# Mutations in a minibinder against the L-threonine dehydratase IlvA

The target is the biosynthetic L-threonine dehydratase IlvA from the Terrabacteria group.

Target sequence, possibly a single domain of the enzyme: MLDLGGNNDVSRYGEILERSLVHLGLKHYFLVDFPQEPGALRRFLDQVLGPNDDITLFEYVKRNNRETGEALVGIELGSAAELDGLLARMRATDLHIEVLEPGSPAYRYLL

Starting sequence of the 65-residue minibinder: SRDAFRDRQVGKVILMFVNAARHTLETQGGDAERRLAEEKIREGYKFFNPKEMRTHLRLVREVMQ

All the structures and effects on binding that follow are predicted by computation, and none has been measured.

1. We begin with V13R, which is predicted to be strongly deleterious against the starting design, our baseline. V13 sits on the binder's first helix and rests against the target's L41, I55 and F58, all hydrophobic. With arginine there, the binder cannot be placed on the target with confidence. The likely reason is that a long, charged side chain finds neither room nor a compensating charge in this patch.

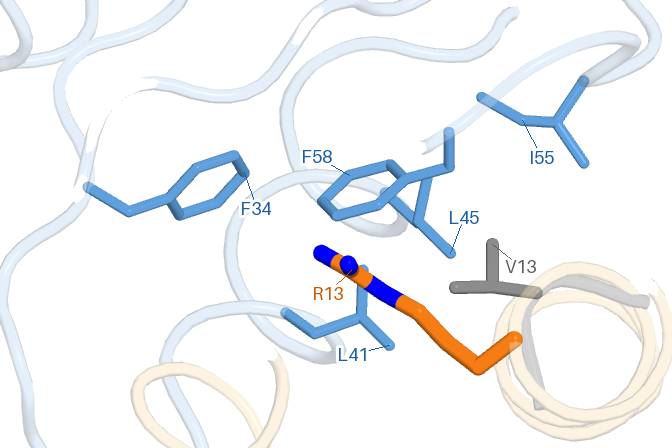
V13R laid onto the baseline's pose, with the old side chain in gray, the new one in orange, and target residues F34, L41, L45, I55 and F58 in blue. Only one of the repeated predictions is pictured each time, with dashes for its possible hydrogen bonds; only those that persist from model to model count as bonds in the text.

2. Q9W, a turn earlier on the same helix, is also predicted to be strongly deleterious. The glutamine lies against the target's L49 and I55 while hydrogen bonding to D54 and to the backbone of I55. The mutant has no reliable bound arrangement. Tryptophan probably cannot reproduce the amide's hydrogen bonds along this target strand, and its ring may be too large for the space.

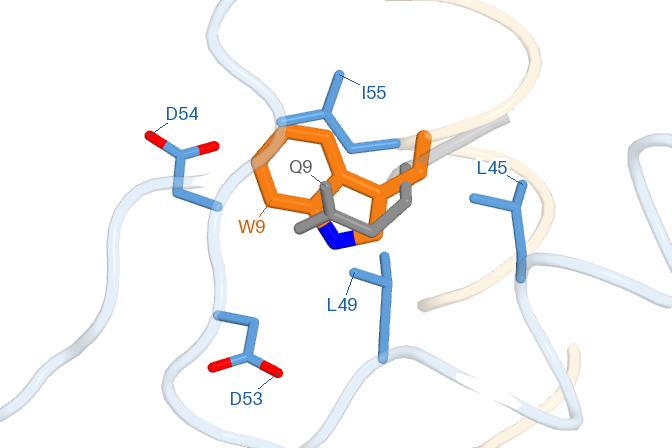
Q9W with target residues L45, L49, D53, D54 and I55.

3. F5Y adds a single hydroxyl group, and the predicted effect is highly deleterious. In the baseline, F5 on the first helix lays its ring against L49 and P51 in a target loop. With tyrosine, the binder's position becomes uncertain, so we have no new contacts to inspect. One possibility is that the hydroxyl would be shielded from water without finding a hydrogen-bond partner.

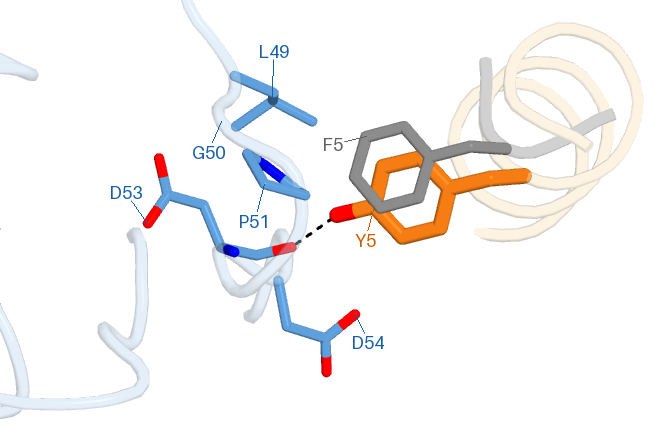
F5Y beside target residues L49, G50, P51, D53 and D54.

4. R6L, at the next position, is predicted to be strongly beneficial. The binder's R6 forms a salt bridge with the target's D46, but it also holds a positive charge close to the target's R42. Leucine gives up the bridge, stays in contact with both residues and reaches L45 on the same target helix. Nearby, the binder's D3 gains a salt bridge and a backbone hydrogen bond to R42, while the binder's M16 slips away from the target's I55. Relief of charge repulsion and better hydrophobic contact plausibly both contribute. R6L is carried forward in the new baseline.

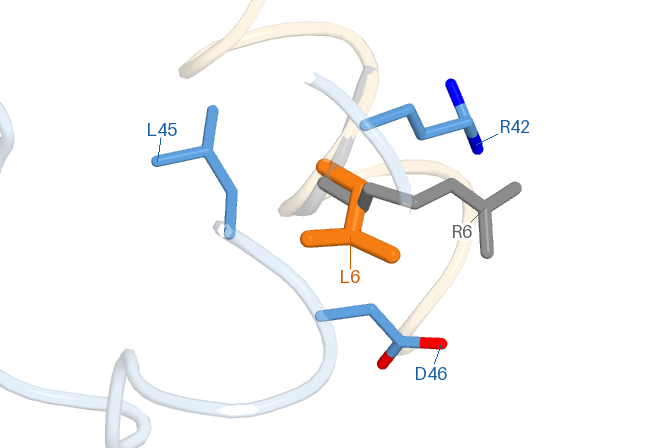
R6L with target residues R42, L45 and D46.

5. V10I lengthens a first-helix side chain by one carbon and is predicted to be strongly deleterious. Valine touches the target's R42, and isoleucine touches L41 as well. Elsewhere, the binder's F47 loses contact with the target's Y60. The extra bulk may shift the way the binder sits, though such modest changes do not fully explain so large an effect. We keep valine.

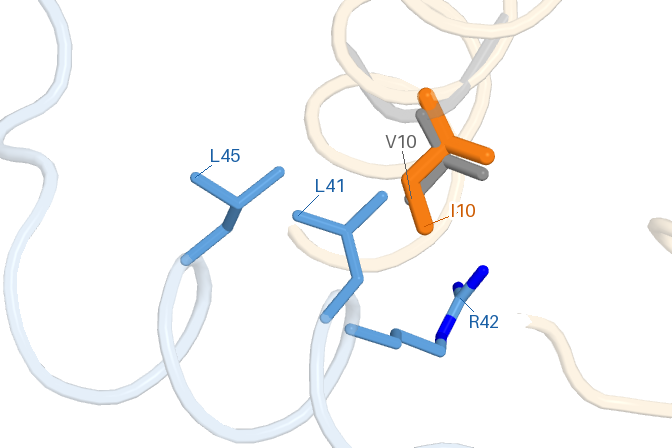
V10I next to target residues L41, R42 and L45.

6. V10W puts a much larger residue in the same place, and again the prediction is strongly deleterious. Tryptophan extends beyond the target's R42 to L41 and L45, and the binder's M16 regains the target's I55. However, the binder's Q9 and K12 no longer pack against I55, and its D3 loses the backbone hydrogen bond to R42. The ring seems to make its own contacts at its neighbors' expense.

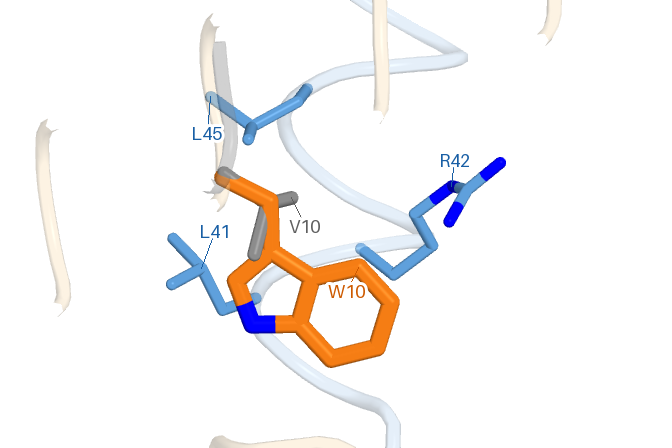
V10W with target residues L41, R42 and L45.

7. The double mutant Q9F+V10L is predicted to be highly deleterious. F9 lies against the target's L49, D54 and I55 but cannot make glutamine's hydrogen bonds, and L10 spreads across the target's L41, R42 and L45. The binder's M16 and F17 pick up the target's I55 and Y60, respectively, while its K12 stops packing against I55. We cannot divide the blame, but the result agrees with the single mutants at these positions: added hydrophobic contact need not mean a better fit.

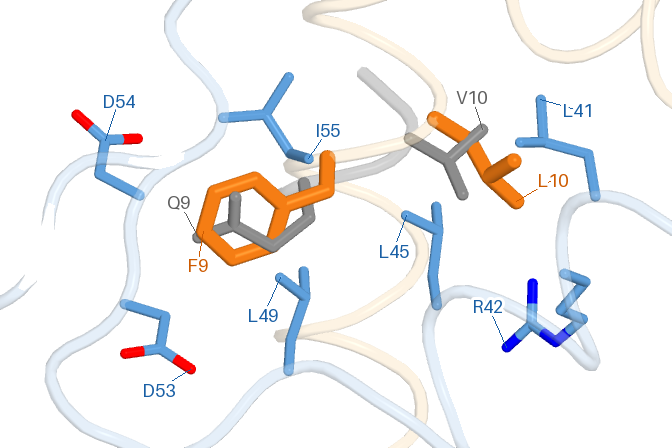
Q9F+V10L among target residues L41, R42, L45, L49, D53, D54 and I55.

8. For F5W+V13E, both on the first helix, the predicted outcome is strongly deleterious. The mutant enlarges the ring that meets the target's L49 and P51, and it points a negative charge at the target's L41, I55 and F58. No dependable model of the complex emerges. Burying a charge is a reasonable suspect, as it is for V13R, although the tryptophan could be responsible too.

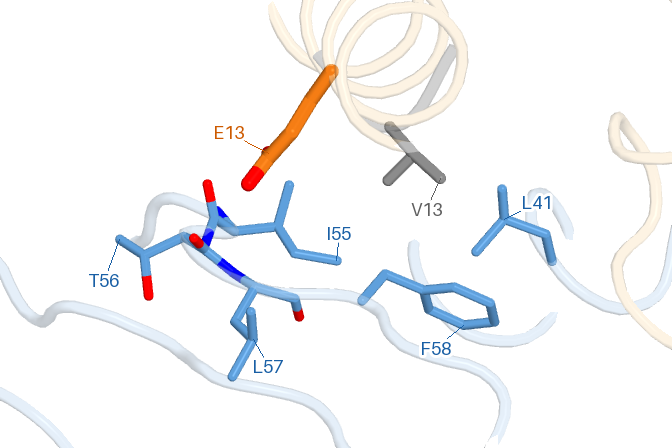
V13E laid onto the baseline's pose, with target residues L41, I55, T56, L57 and F58.

9. L6Q+N49Y changes the first helix and the loop after the second, and is predicted to be deleterious by a wide margin. Q6 touches the target's L45 and D46 and hydrogen bonds to the L45 backbone, but lacks leucine's contact with R42. The binder's N49 only grazes the target's P38, G39 and R42, whereas Y49 settles against G39 and R42. Binder E39 gains a salt bridge to target K62, and binder F48 a backbone hydrogen bond to G39. In exchange, binder D3 loses its salt bridge to R42, and binder F47 its packing against target A40. Both mutations alter the surroundings of R42, which may be the trouble, but neither is tested alone.

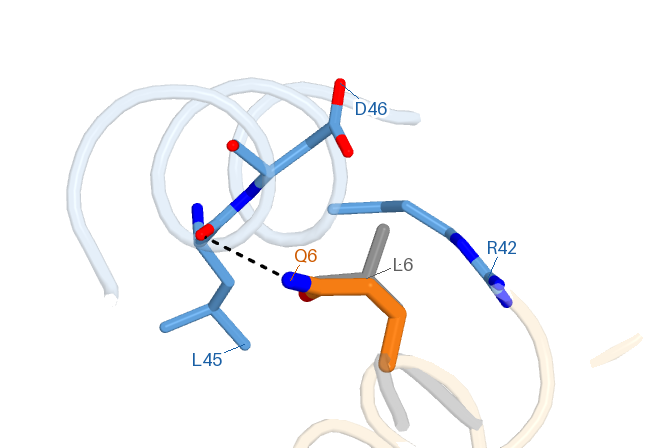
L6Q with target residues R42, L45 and D46.

10. F47Y, at the end of the binder's second helix, is predicted to be deleterious. The backbone of F47 hydrogen bonds to the target backbone at G39, A40 and L41, and the residue nestles among the target's F34, P35, Q36, A40, L41, F58 and Y60. Tyrosine keeps the hydrogen bonds but no longer packs against P35, A40 or Y60. A new backbone hydrogen bond between binder K46 and target E37 does not make up the difference. This largely nonpolar pocket appears to accommodate the hydroxyl poorly.

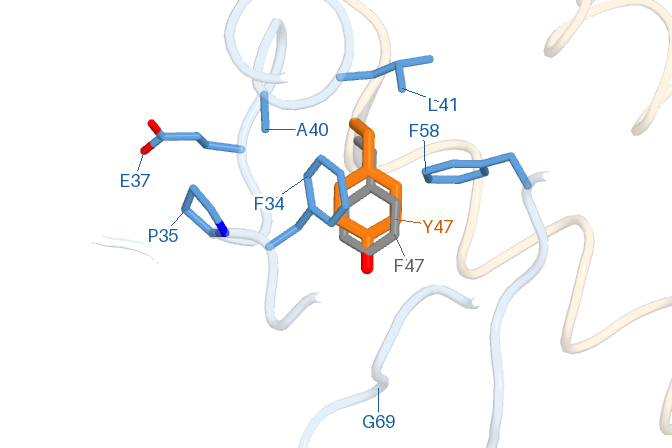
F47Y among target residues F34, P35, E37, A40, L41, F58 and G69.

11. K12A+F48W is likewise predicted to be deleterious. On the first helix, K12 forms a salt bridge with the target's D54, touches I55 and hydrogen bonds to its backbone, and alanine does none of this. In the binder's loop, F48 leans on the target's L41, while tryptophan only brushes P38, G39 and L41. The neighboring binder residue F47 also loses its backbone hydrogen bond to L41. Each mutation removes something, so either could account for the result.

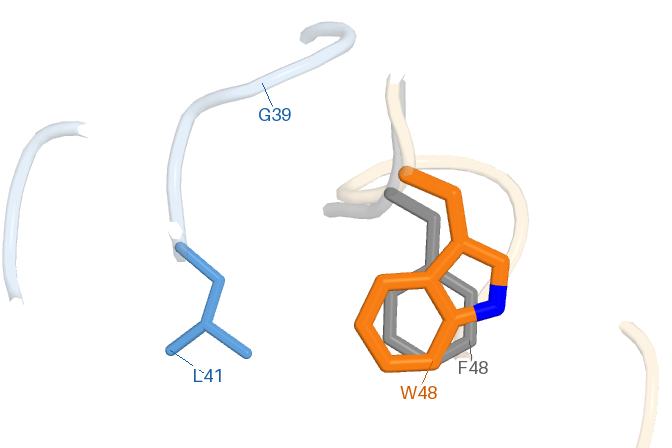
F48W near target residues G39 and L41.

12. F48M changes that loop position alone, with a strongly deleterious predicted effect. Methionine gives up the contact with the target's L41 and merely skims P38 and G39. The binder's F47 stops packing against the target's A40 and Y60, although binder K46 gains the backbone hydrogen bond to target E37. Both mutants at position 48 disturb position 47, which suggests that this phenylalanine helps hold its neighbor in place.

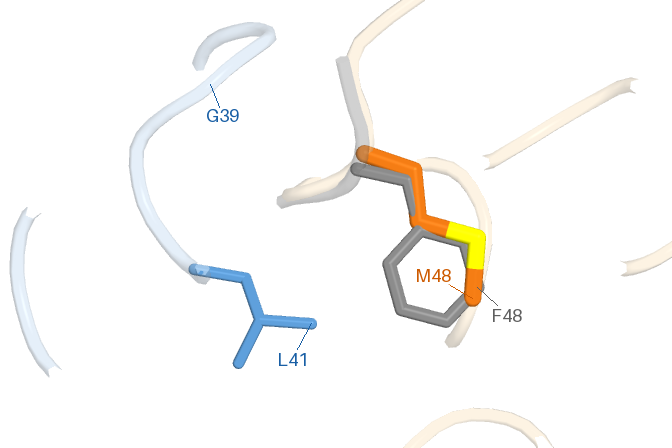
F48M with target residues G39 and L41.

13. E52D shortens an acidic side chain on the third helix and is predicted to be deleterious. In the baseline, E52 hardly reaches the target's R42, whereas aspartate forms a salt bridge with it. That looks like a gain, so the contacts do not explain the outcome. Aspartate is generally less favorable in helices than glutamate, which could play a part.

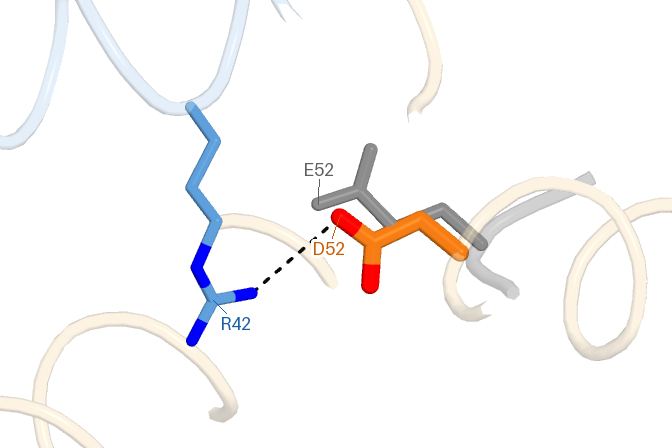
E52D beside target residue R42.

14. E33A+F47L changes two positions on the second helix and is predicted to be strongly beneficial. Position 33 has no lasting contact with the target before or after. L47 preserves the backbone hydrogen bonds to the target's G39, A40 and L41, and packs against a smaller patch than phenylalanine, just L41, F58 and Y60. Binder K46 and F48 gain backbone hydrogen bonds to target E37 and G39, respectively, and binder E39 gains a salt bridge to target K62. Each of these also appears in a deleterious mutant, so none guarantees improvement. Leucine may let the backbones pair more closely, and alanine may stabilize the helix, but we cannot separate their contributions. Both join R6L in the baseline.

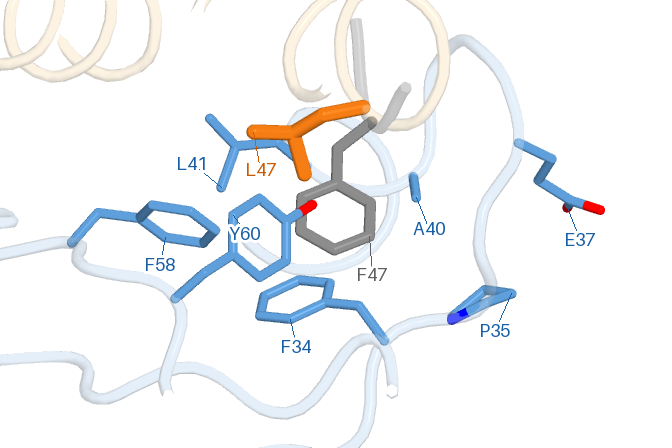
F47L among target residues F34, P35, E37, A40, L41, F58 and Y60.

15. E39D, also on the second helix, is predicted to be neutral. Glutamate forms the salt bridge with the target's K62, and the shorter aspartate scarcely reaches that lysine. Since losing the bridge makes little difference, it is probably not a major source of the predicted binding. The baseline keeps E39.

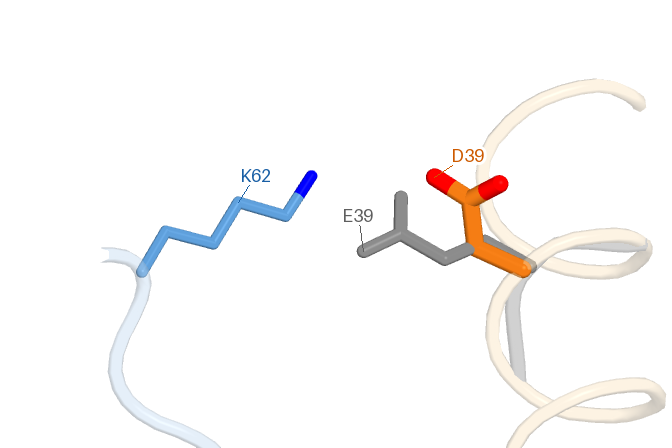
E39D with target residue K62.

16. With Y45D, the prediction is again neutral. Y45, late in the second helix, has only glancing contact with the target's E37 and P38, and aspartate retains just a light touch on P38. The aromatic ring apparently contributes little to the interface, and the baseline is unchanged.

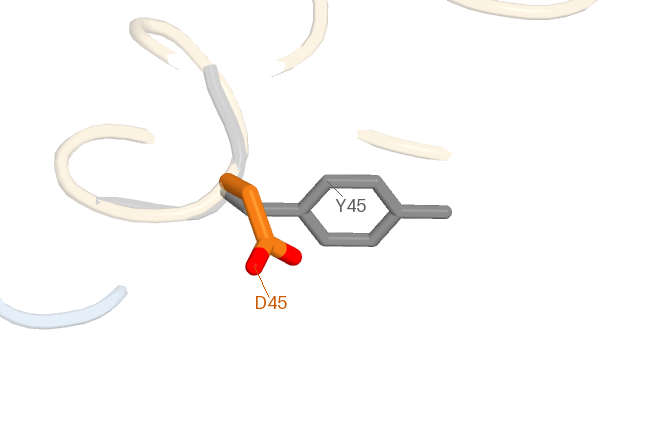
Y45D, with no target residue close enough to be drawn.

17. Y45R places the opposite charge at that position and is predicted to be neutral as well. Arginine trades tyrosine's faint contacts for a graze of the target's P38 alone, and forms no salt bridge with E37. Tolerance of a ring, an acid and a base suggests a side chain that mostly faces solvent. Tyrosine stays.

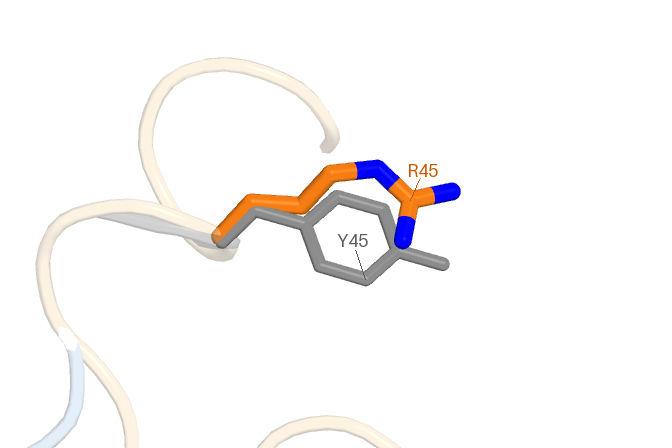
Y45R, with no target residue near enough to appear.

The best design in the series is R6L+E33A+F47L, which is predicted to be far better than the start and has a confidently modelled interface.

Its sequence is: SRDAFLDRQVGKVILMFVNAARHTLETQGGDAARRLAEEKIREGYKLFNPKEMRTHLRLVREVMQ

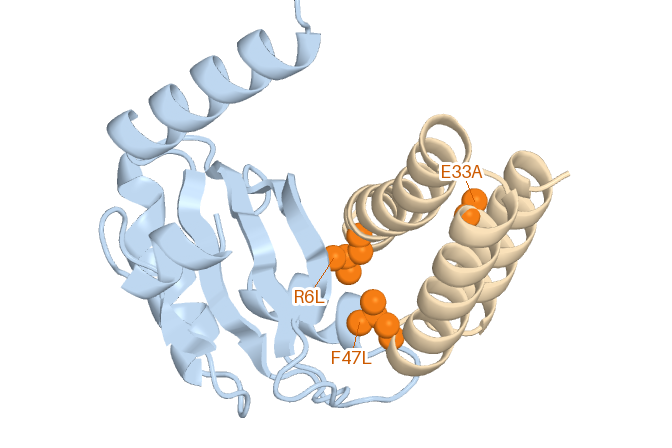
The final complex, with the target in pale blue, the binder in pale orange, and the side chains of R6L, E33A and F47L as orange spheres.

So what does this target want from a binder? The predictions favor a first helix with closely fitted hydrophobic side chains: F5 against the target's L49 and P51, L6 against its R42, L45 and D46, a small V10 beside its L41 and R42, and V13 on its L41, I55 and F58. They favor keeping the polar Q9, which together with K12 engages the target's D54 and I55 backbone. Around the target's R42, the preferred design has the acidic D3, D7 and E52, and no positive charge at position 6.

The other main anchor is binder positions 46 to 48, whose backbone pairs with the target's between E37 and L41. Here the predictions favor phenylalanine at 48 and leucine at 47, the latter tested only alongside E33A. Binder positions 39 and 45 tolerate the substitutions tried.

In the binder, the predictions argue against charge at 13, extra bulk at 10, aromatic rings at 9, tyrosine at 5 or 47, methionine at 48 and aspartate at 52. Overall, they favor side chains that fit while preserving their neighbors' contacts over those that simply touch more of the target.